# Editing a minibinder against Immunity protein 51

The target is Immunity protein 51: MTEAIDHADLAPLSLFDTSPGNYSLILSDNHFAEAADLFEAAGQEVSGYCWDAVAHTAVRVHAPELADRIGGFDPEAGMMCVYGNDEAALRELGLILSGAFHDRAKLAALIEVTDPGDWD

The starting design is this minibinder: MSVTVTISVRTLDPRTREVDARIFDENGNEVAREIARVVDDEREAKRIARSTIPYVLAQAYEAGIRRPVNIDADEVLEVVRGRRRSIEIRV

A model of the two together, with the target as the first chain:
């Protein structure tokens, strides 16, 4: 039985225990429309790959210590997904990304400094 | 409330499979779908299985499911490998 993790404070991101000791932090395409204009201004059609690029940037800029605690990144067109066995690390990243989701200036700043090669 | 999840596979050519994850609400309406192309490679099969499970969990949550959802990771991997045609989960 997959345990339900309380992730209300990470909204609209979700955090799931996908198997014992394995976690995934998700932003699904249900939530892509709100920031689509910010990504379009940067030349990008919003997608899970776009949010993946922002997630890489958020780690680099705001929490570089998380890089060694994250298992990896598995984006799809309809989903940003970051996984690992360190729930606290994924939750910390989730808080950063949730903050950016709700603060257009924070999100725009992350987009501005995203490495051009990370967009795909 | 409940949702139904199907995860299925079909062969596109000898080296490529298509994995199709679909989520339906109580009324049978499809509320989410993800299609992934998988080359016949064990590393790719594991990667796709790893991403499919959280996608389904996220979409069940978006559809209103707040109780734990049990998805057998080994069964999902067998579908992605093409060793099992489909699975259906009612949540």
């Amino acid at each position: 039985m997959t345990e339900a993790i309380d992730h209300a404070d990470l909204a609209p991101l979700s955090l799931f225990d996908t198997s014992p000791g394995n976690y995934s932090l998700i932003l699904s395409d249900n939530h892509f429309a709100e920031a689509a204009d910010l990504f379009e201004a940067a030349g990008q059609e919003v997608s899970g790959y776009c949010w993946d690029a922002v997630a890489h940037t958020a780690v680099r800029v705001h929490a570089p210590e998380l890089a060694d605690r994250i298992g990896g990144f598995d984006p799809e067109a309809g989903m940003m997904c970051v996984y690992g066995n360190d729930e606290a690390a994924l939750r910390e990243l989730g808080l950063i990304l949730s903050g950016a989701f709700h603060d257009r200036a924070k999100l725009a700043a992350l987009i501005e400094v995203t490495d051009p090669g990370d967009w795909d | 409330m409940s949702v139904t999840v199907t995860i299925s596979v079909r062969t596109l050519d000898p080296r490529t499979r298509e994995v199709d994850a679909r989520i339906f609400d109580e009324n049978g309406n499809e509320v989410a779908r993800e299609i992934a192309r998988v080359v016949d490679d064990e590393r790719e099969a594991k990667r796709i299985a790893r991403s499919t499970i959280p996608y389904v969990l996220a979409q069940a949550y978006e559809a209103g499911i707040r109780r734990p959802v049990n998805i057998d990771a080994d069964e999902v991997l067998e579908v992605v490998r093409g060793r099992r045609r489909s699975i259906e989960i009612r949540v």

All structures and binding outcomes here are computational predictions, and none was measured experimentally.

## Mutant 1: Y61L

If Y61L goes ahead, the baseline, which for now is the starting design, is predicted to be by far the better binder. Y61, on the binder's first helix, packs against the target's H7 and F16. Leucine keeps F16 but loses H7, suggesting that a short aliphatic group cannot replace the broad ring. Small gains at target T2 do not compensate, and the edit is dropped.

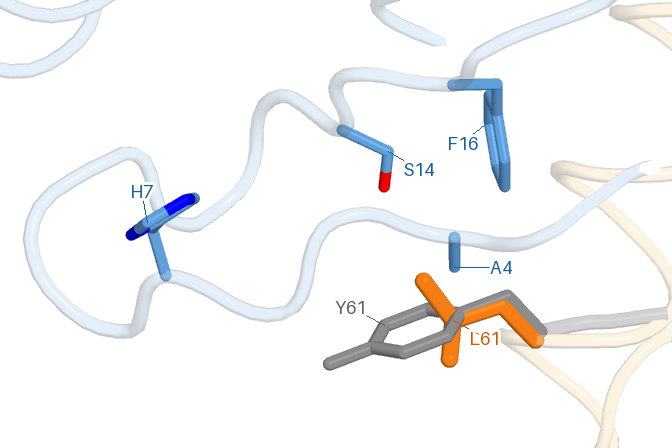
Y61L is shown near target H7 and F16, with the old side chain gray, the new one orange and target residues blue. In every panel, a dashed line is a polar contact in that particular model; the discussion ignores those that don't recur across predictions.

## Mutant 2: R50L

After R50L, the binder is expected to lose affinity relative to the baseline. R50, on the same helix, forms a salt bridge with target D74 and packs against target Y83. Leucine holds neither contact, probably because it lacks both arginine's reach and its positive charge. R50 stays.

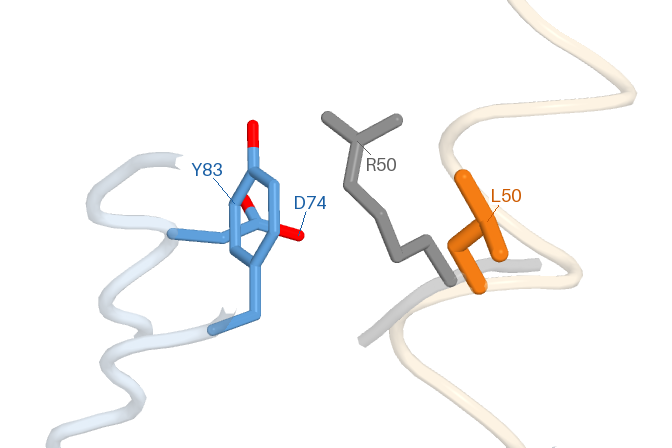
R50L is shown with target D74 and Y83.

## Mutant 3: E34K, Y55H, E62V, R66G

Due to E34K, Y55H, E62V and R66G, the modelled interaction is severely undermined. In the baseline, binder strand residue E34 lies near the like-charged target E76, and loop residue R66 grazes target A4. On the helix, Y55 packs against target M79, while E62 touches target N30 and hydrogen-bonds to H31, a bond valine's side chain cannot make. The mutant cannot be placed reliably on the target, so no single edit can be blamed. None is kept.

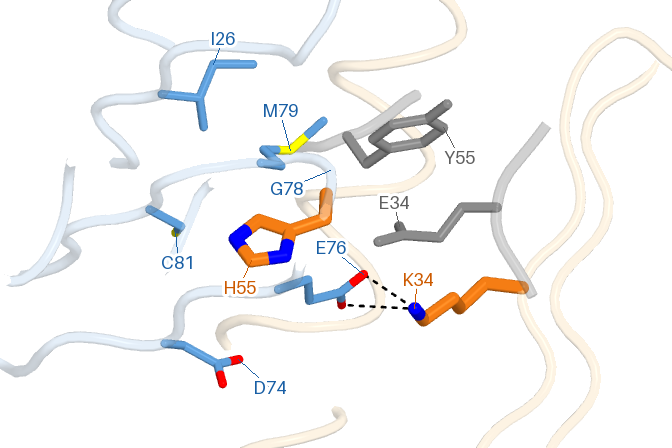
Y55H and E34K are shown near target E76 and M79.

## Mutant 4: R47K, L57Y, Y61F, E62N

Engagement of the target by the R47K, L57Y, Y61F, E62N mutant wanes sharply in the prediction. These helix edits alter the binder's salt bridge to target E76 (R47), its packing on F16 and T18 (L57), its contact with H7 and F16 (Y61), and its hydrogen bond to H31 (E62). Tyrosine may be too bulky at 57, but with the binding geometry uncertain, that is a guess. All are discarded.

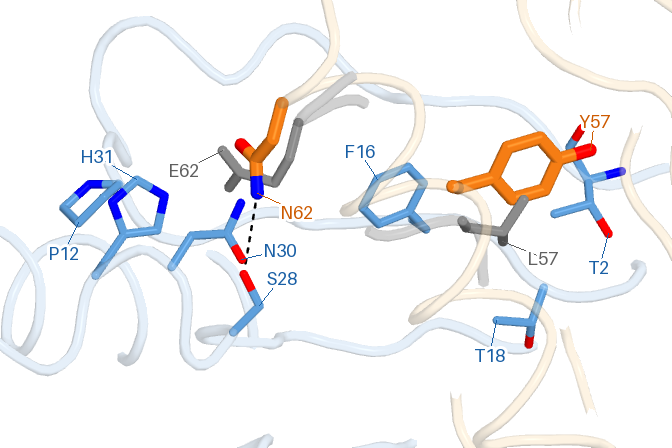
E62N and L57Y are shown near target F16, T18, N30 and H31.

## Mutant 5: Q59R

The Q59R mutant's predicted affinity is higher than the baseline's. Q59, on the binder's helix, hydrogen-bonds to N30 in a target loop. Arginine packs against N30 and forms a salt bridge with neighboring D29, so a long, positive side chain appears to suit this acidic spot. Binder Y55 also gains a hydrogen bond to D29 and packing on target I26, although binder E34 now sits near D29's like charge. This mutant becomes the baseline.

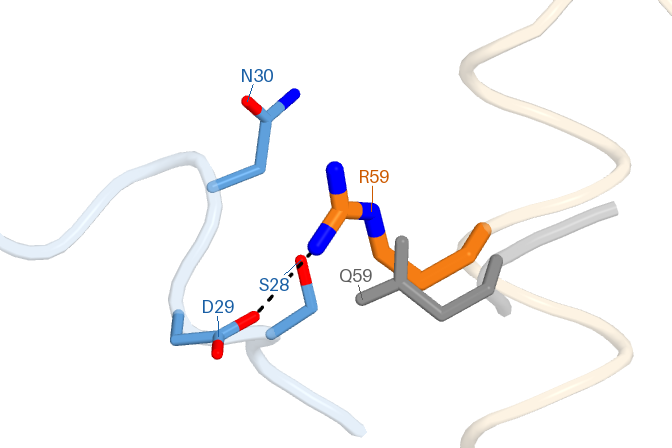
Q59R is shown with target S28, D29 and N30.

## Mutant 6: A58Q, Y61N

Binding after A58Q and Y61N is computed to be far worse than the baseline's. Binder A58 rests on the hydrophobic target strand residues F16 and I26, and Y61 on H7. Glutamine may crowd the first site with a polar group, while asparagine removes the ring from the second. No dependable bound structure emerges to test either idea, and both edits are dropped.

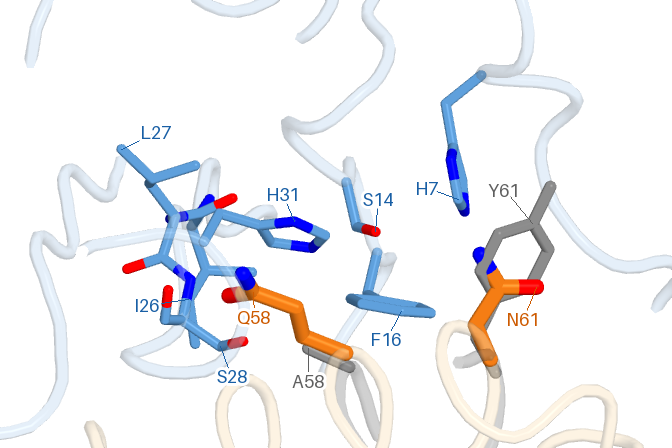
A58Q and Y61N, laid onto the earlier design's pose, are shown near target H7, F16 and I26.

## Mutant 7: P54L, R59Q, E62D, V91I

If P54L, R59Q, E62D and V91I go ahead, the baseline is predicted to be outperformed. Binder P54 touches target T18 and S24, and leucine extends that packing to F16, I26 and M79. It plausibly fills this hydrophobic patch better, and also suits a helix better than proline.

Binder Q59 trades the D29 salt bridge for hydrogen bonds to target S28 and N30. D62 keeps glutamate's bonds to target N30 and H31 but not S28. Position 91, on a binder strand, has no lasting contact before or after, while binder R47 gains a salt bridge to target D74. Leucine is the likeliest contributor, though it is not tested alone. All four edits carry forward.

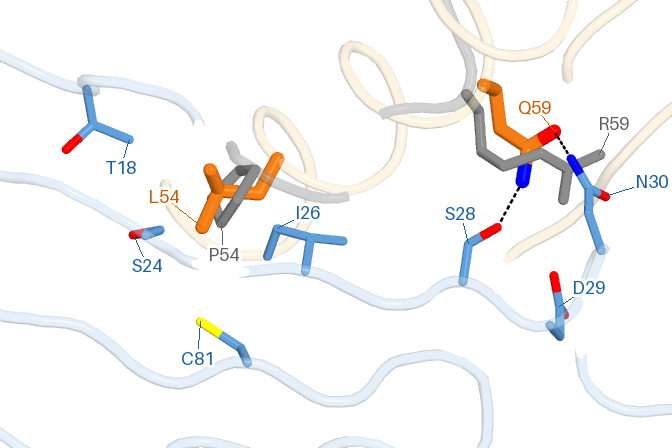
P54L and R59Q are shown near target T18, S24, I26, S28 and N30.

## Mutant 8: D20V, Y55R, Y61E, D62E

After D20V, Y55R, Y61E and D62E, the binder is expected to show a large loss in affinity. D20, on a binder strand, has no stable contact to lose. Charged side chains, however, replace Y55, which packs on target S28, D29 and M79 and hydrogen-bonds to D29, and Y61, which packs on H7. D62E lengthens the binder's link to target N30 and H31. Losing the rings is a plausible cause, but the modelled complex is too uncertain to tell. The baseline stays.

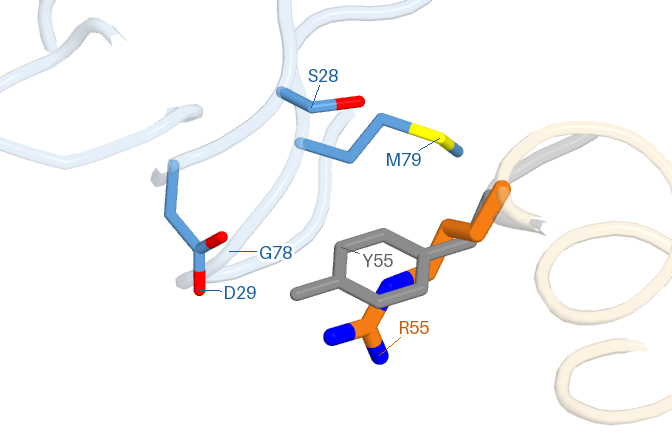
Y55R is shown near target S28, D29 and M79.

## Mutant 9: S51N, Q59R

Due to S51N and Q59R, the predicted interaction is reinforced. S51, on the binder's helix, only brushes target E76 and M79. The longer asparagine packs on both and hydrogen-bonds to D74 and E76, its amide being a good donor for carboxylates. Binder R59 restores the salt bridge to target D29, still hydrogen-bonds to N30, and packs on S28 and N30. Binder loop residue P68 also settles against target A4. Arginine helped alone earlier, so asparagine's share is unknown. Both edits enter the baseline.

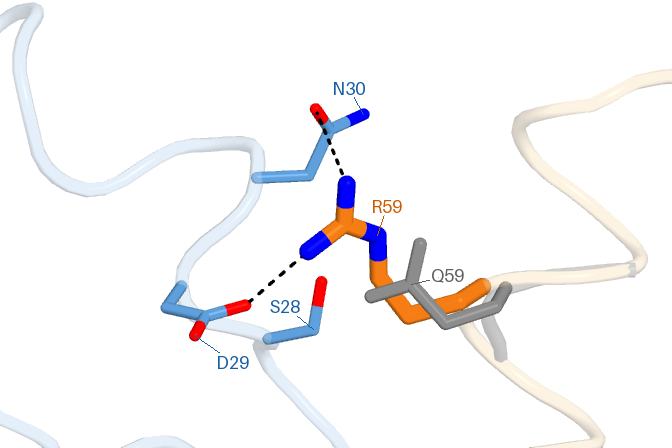
Q59R is shown beside target S28, D29 and N30.

## Mutant 10: Y55F

Engagement of the target by the Y55F mutant is predicted to fall steeply. The edit removes only a hydroxyl, yet the binder loses both the hydrogen bond to target D29 and the ring's packing on D29 and M79. Binder N51 also loses its bond to target D74. The hydroxyl may help hold the ring in place, and tyrosine is retained.

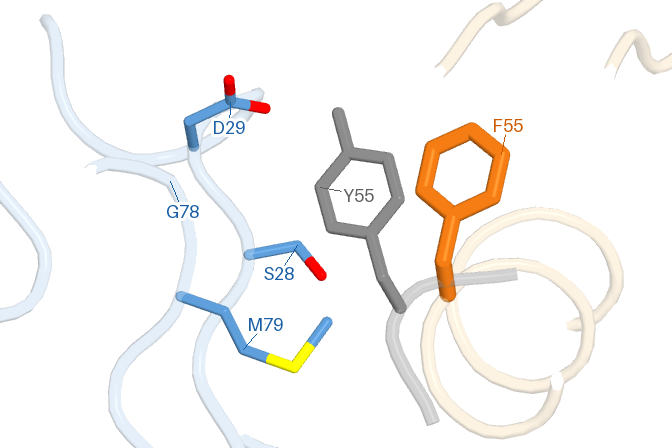
Y55F is shown near target D29 and M79.

## Mutant 11: Y55F, L57A

With Y55F and L57A, modelled affinity is lower than the baseline's. Binder F55 again lacks the bond to target D29, though here it packs on M79. A57 keeps leucine's contact with target F16 and adds T2, while binder L54 loses F16. The loss is milder than with Y55F alone, which suggests that 57 tolerates a small residue, but the contacts do not clearly explain the difference. Neither edit is kept.

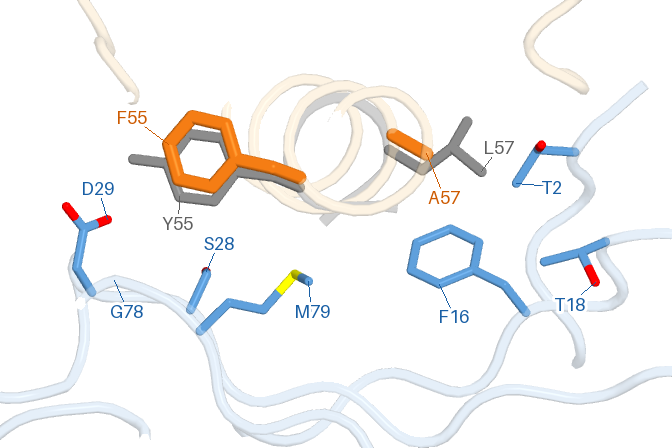
Y55F and L57A are shown near target T2, F16, D29 and M79.

## Mutant 12: L54A, R59Q

Binding after L54A and R59Q is predicted to be much worse than the baseline's. Of binder L54's contacts with target F16, T18, S24, I26 and M79, alanine keeps only I26. Binder Q59 still hydrogen-bonds to target N30 but loses the D29 salt bridge, and Y55 lets go of D29 too. An underfilled hydrophobic patch and a weaker hold on the loop probably both matter. The edits are discarded.

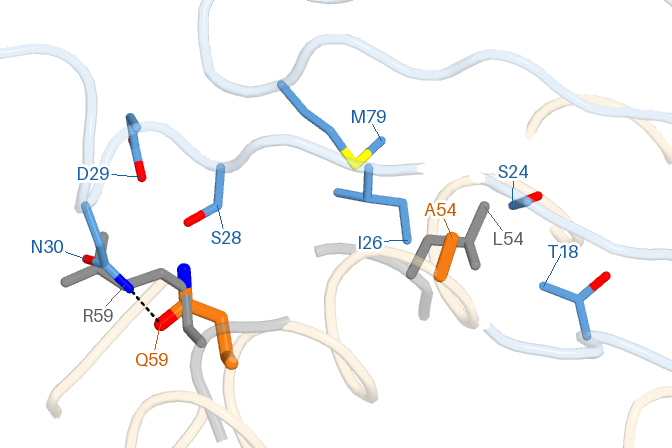
L54A and R59Q are shown near target I26, D29, N30 and M79.

## Mutant 13: Y61F

If Y61F goes ahead, the baseline is expected to remain the better binder. Phenylalanine keeps the packing on target H7 and adds A4, while binder P68 loses A4. The penalty is smaller than leucine's on the starting design, consistent with a preference for a ring. The contacts do not reveal what the hydroxyl adds. Y61 stays.

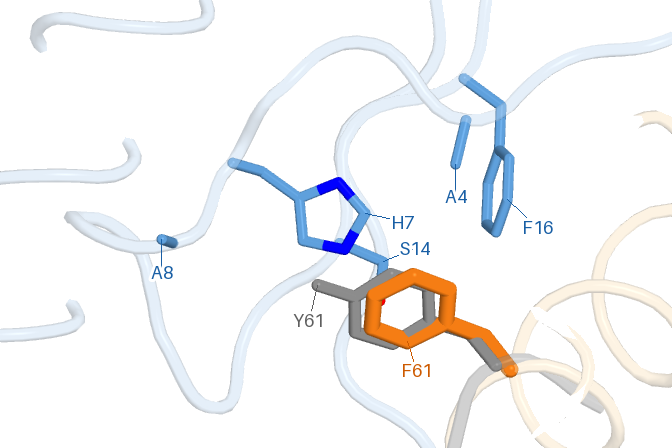
Y61F is shown near target A4, H7 and F16.

## Mutant 14: A58I, P68I

After A58I and P68I, computed affinity drops far below the baseline's. Binder I58 adds target S14 and S28 to alanine's contacts with F16 and I26, and loop residue 68 shifts from target A4 to M1. Meanwhile, binder L54 loses F16 and R59 loses its hydrogen bond to target N30. The branched side chain at 58 may wedge the helix out of position, though P68I could also contribute. Both are dropped.

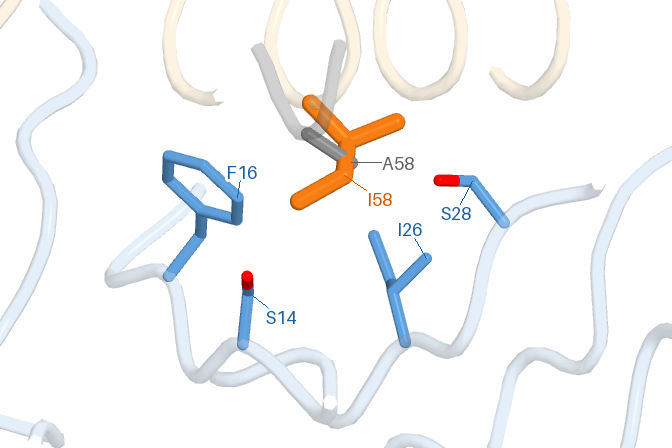
A58I is shown with target S14, F16, I26 and S28.

## Mutant 15: R59E, D62A

Due to R59E and D62A, the predicted interaction is greatly undermined. Binder E59 can hydrogen-bond to target S28 and N30, but puts a negative charge beside D29 where there was a salt bridge. A62 loses aspartate's hydrogen bonds and packing with target N30 and H31. Repulsion and lost bonds may each contribute, and the baseline stands.

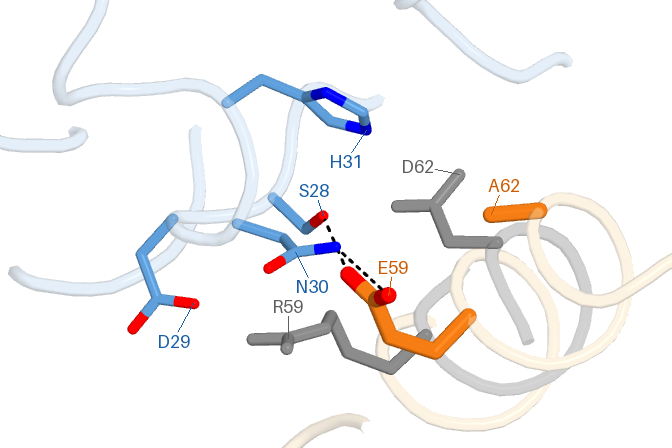
R59E and D62A are shown near target D29, N30 and H31.

## Mutant 16: L54M, A58V

Engagement of the target by the L54M, A58V mutant wanes in the model. Binder M54 keeps leucine's contacts except target S24, and V58 adds S28 to F16 and I26. Elsewhere, binder L57 loses target F16, D62 loses its bond to H31, and E34 nears the acidic D29 and E76. As with isoleucine, extra bulk at 58 may disturb neighboring contacts, though methionine's effect cannot be separated. Neither edit carries forward.

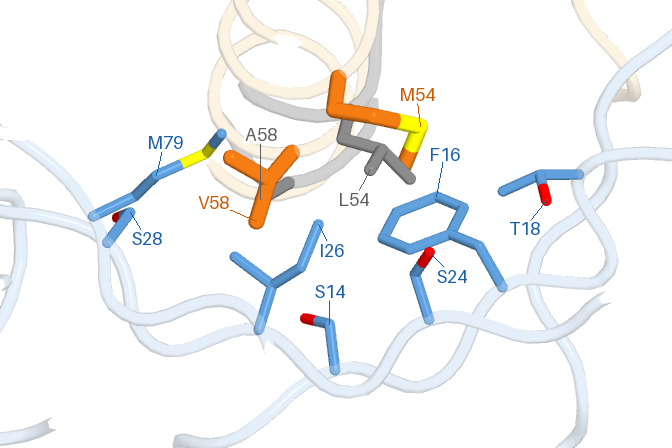
L54M and A58V are shown near target F16, S24, I26 and S28.

## Mutant 17: L54Q, R59Q

The L54Q, R59Q mutant's predicted affinity is far lower than the baseline's. Binder Q54 still packs on target T18, S24 and I26 and hydrogen-bonds to S24, but loses F16 and M79. Binder Q59 bonds to target S28 and N30 without the D29 salt bridge. A new hydrogen bond seems poor compensation for lost hydrophobic packing and charge pairing. Both edits are dropped.

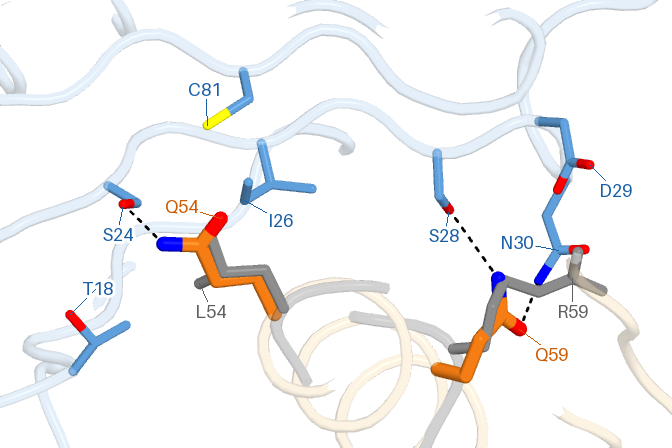
L54Q and R59Q are shown near target S24, I26, D29 and N30.

## Mutant 18: Y55F, R59I, D62S, R66K

Binding after Y55F, R59I, D62S and R66K is expected to be far worse than the baseline's. Binder F55 and I59 still pack against the target around S28, but the hydrogen bond and salt bridge to D29 are gone. Binder S62 keeps aspartate's bonds to target N30 and H31 without its packing, and position 66 stays clear of the target. Leaving D29 without these polar partners is a plausible cause. None of the edits is kept.

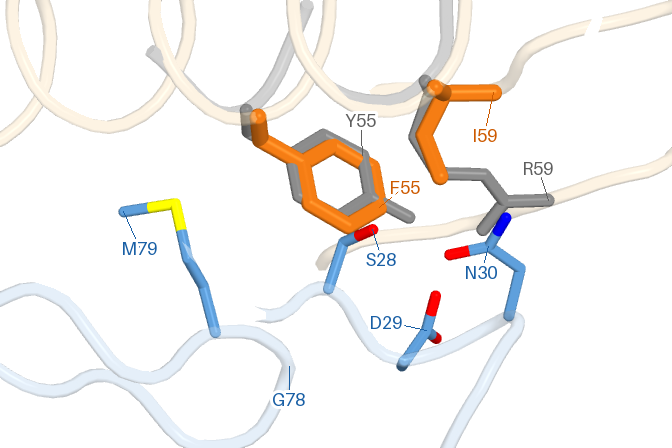
Y55F and R59I are shown near target S28, D29, N30 and M79.

## Mutant 19: Y55F, Y61R

If Y55F and Y61R go ahead, the baseline is predicted to bind far better than the mutant. Binder F55 loses target D29 and only skims M79. Binder R61 leaves target H7 for a salt bridge with D6. Y55F alone already causes a large loss, so arginine's effect is unclear, but its new bridge does not rescue the mutant. Both edits are discarded.

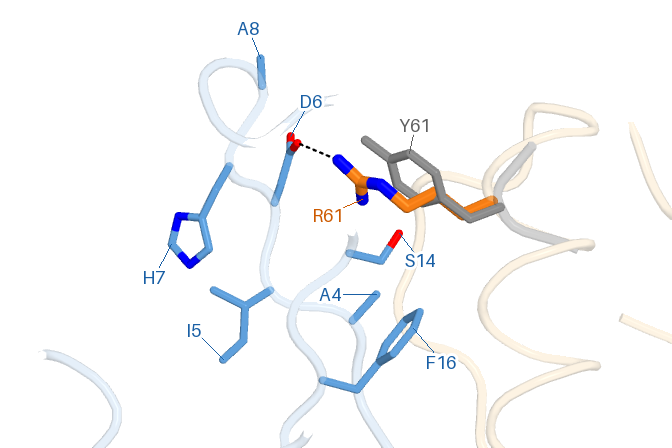
Y61R is shown near target D6 and H7.

## The resulting design

Mutant 9 is the best overall. It differs from the start by S51N, P54L, Q59R, E62D and V91I, and is predicted to bind far better, with a confidently modelled interface.

Its sequence is: MSVTVTISVRTLDPRTREVDARIFDENGNEVAREIARVVDDEREAKRIARNTILYVLARAYDAGIRRPVNIDADEVLEVVRGRRRSIEIRI

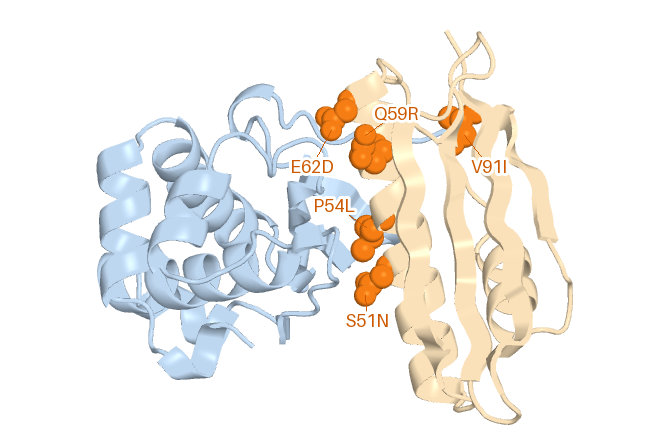
The final complex is shown with the target pale blue, the binder pale orange and side chains that differ from the start as orange spheres.

## What this target wants from a binder

The predictions favor a helix with a hydrophobic center lying across the target's strands. Binder position 54 appears best served by leucine, covering target F16, T18, S24, I26 and M79, with a small alanine at 58 against F16 and I26. Position 57 also touches F16 but seems less demanding.

Around this center, they favor polar partners for the target's loops. Binder R47, R50 and N51 meet the acidic D74 and E76 region with positive charges and hydrogen-bond donors. Target D29 pairs with binder R59 and the hydroxyl of Y55, while binder D62 hydrogen-bonds to N30 and H31. Tyrosine is preferred at 61, against target H7.

Single edits argue against leucine at 50 or 61 and against removing either tyrosine's hydroxyl, especially at 55. Combined edits, less conclusively, argue against a small or polar residue at 54, extra bulk at 58, and a negative charge at 59 facing target D29.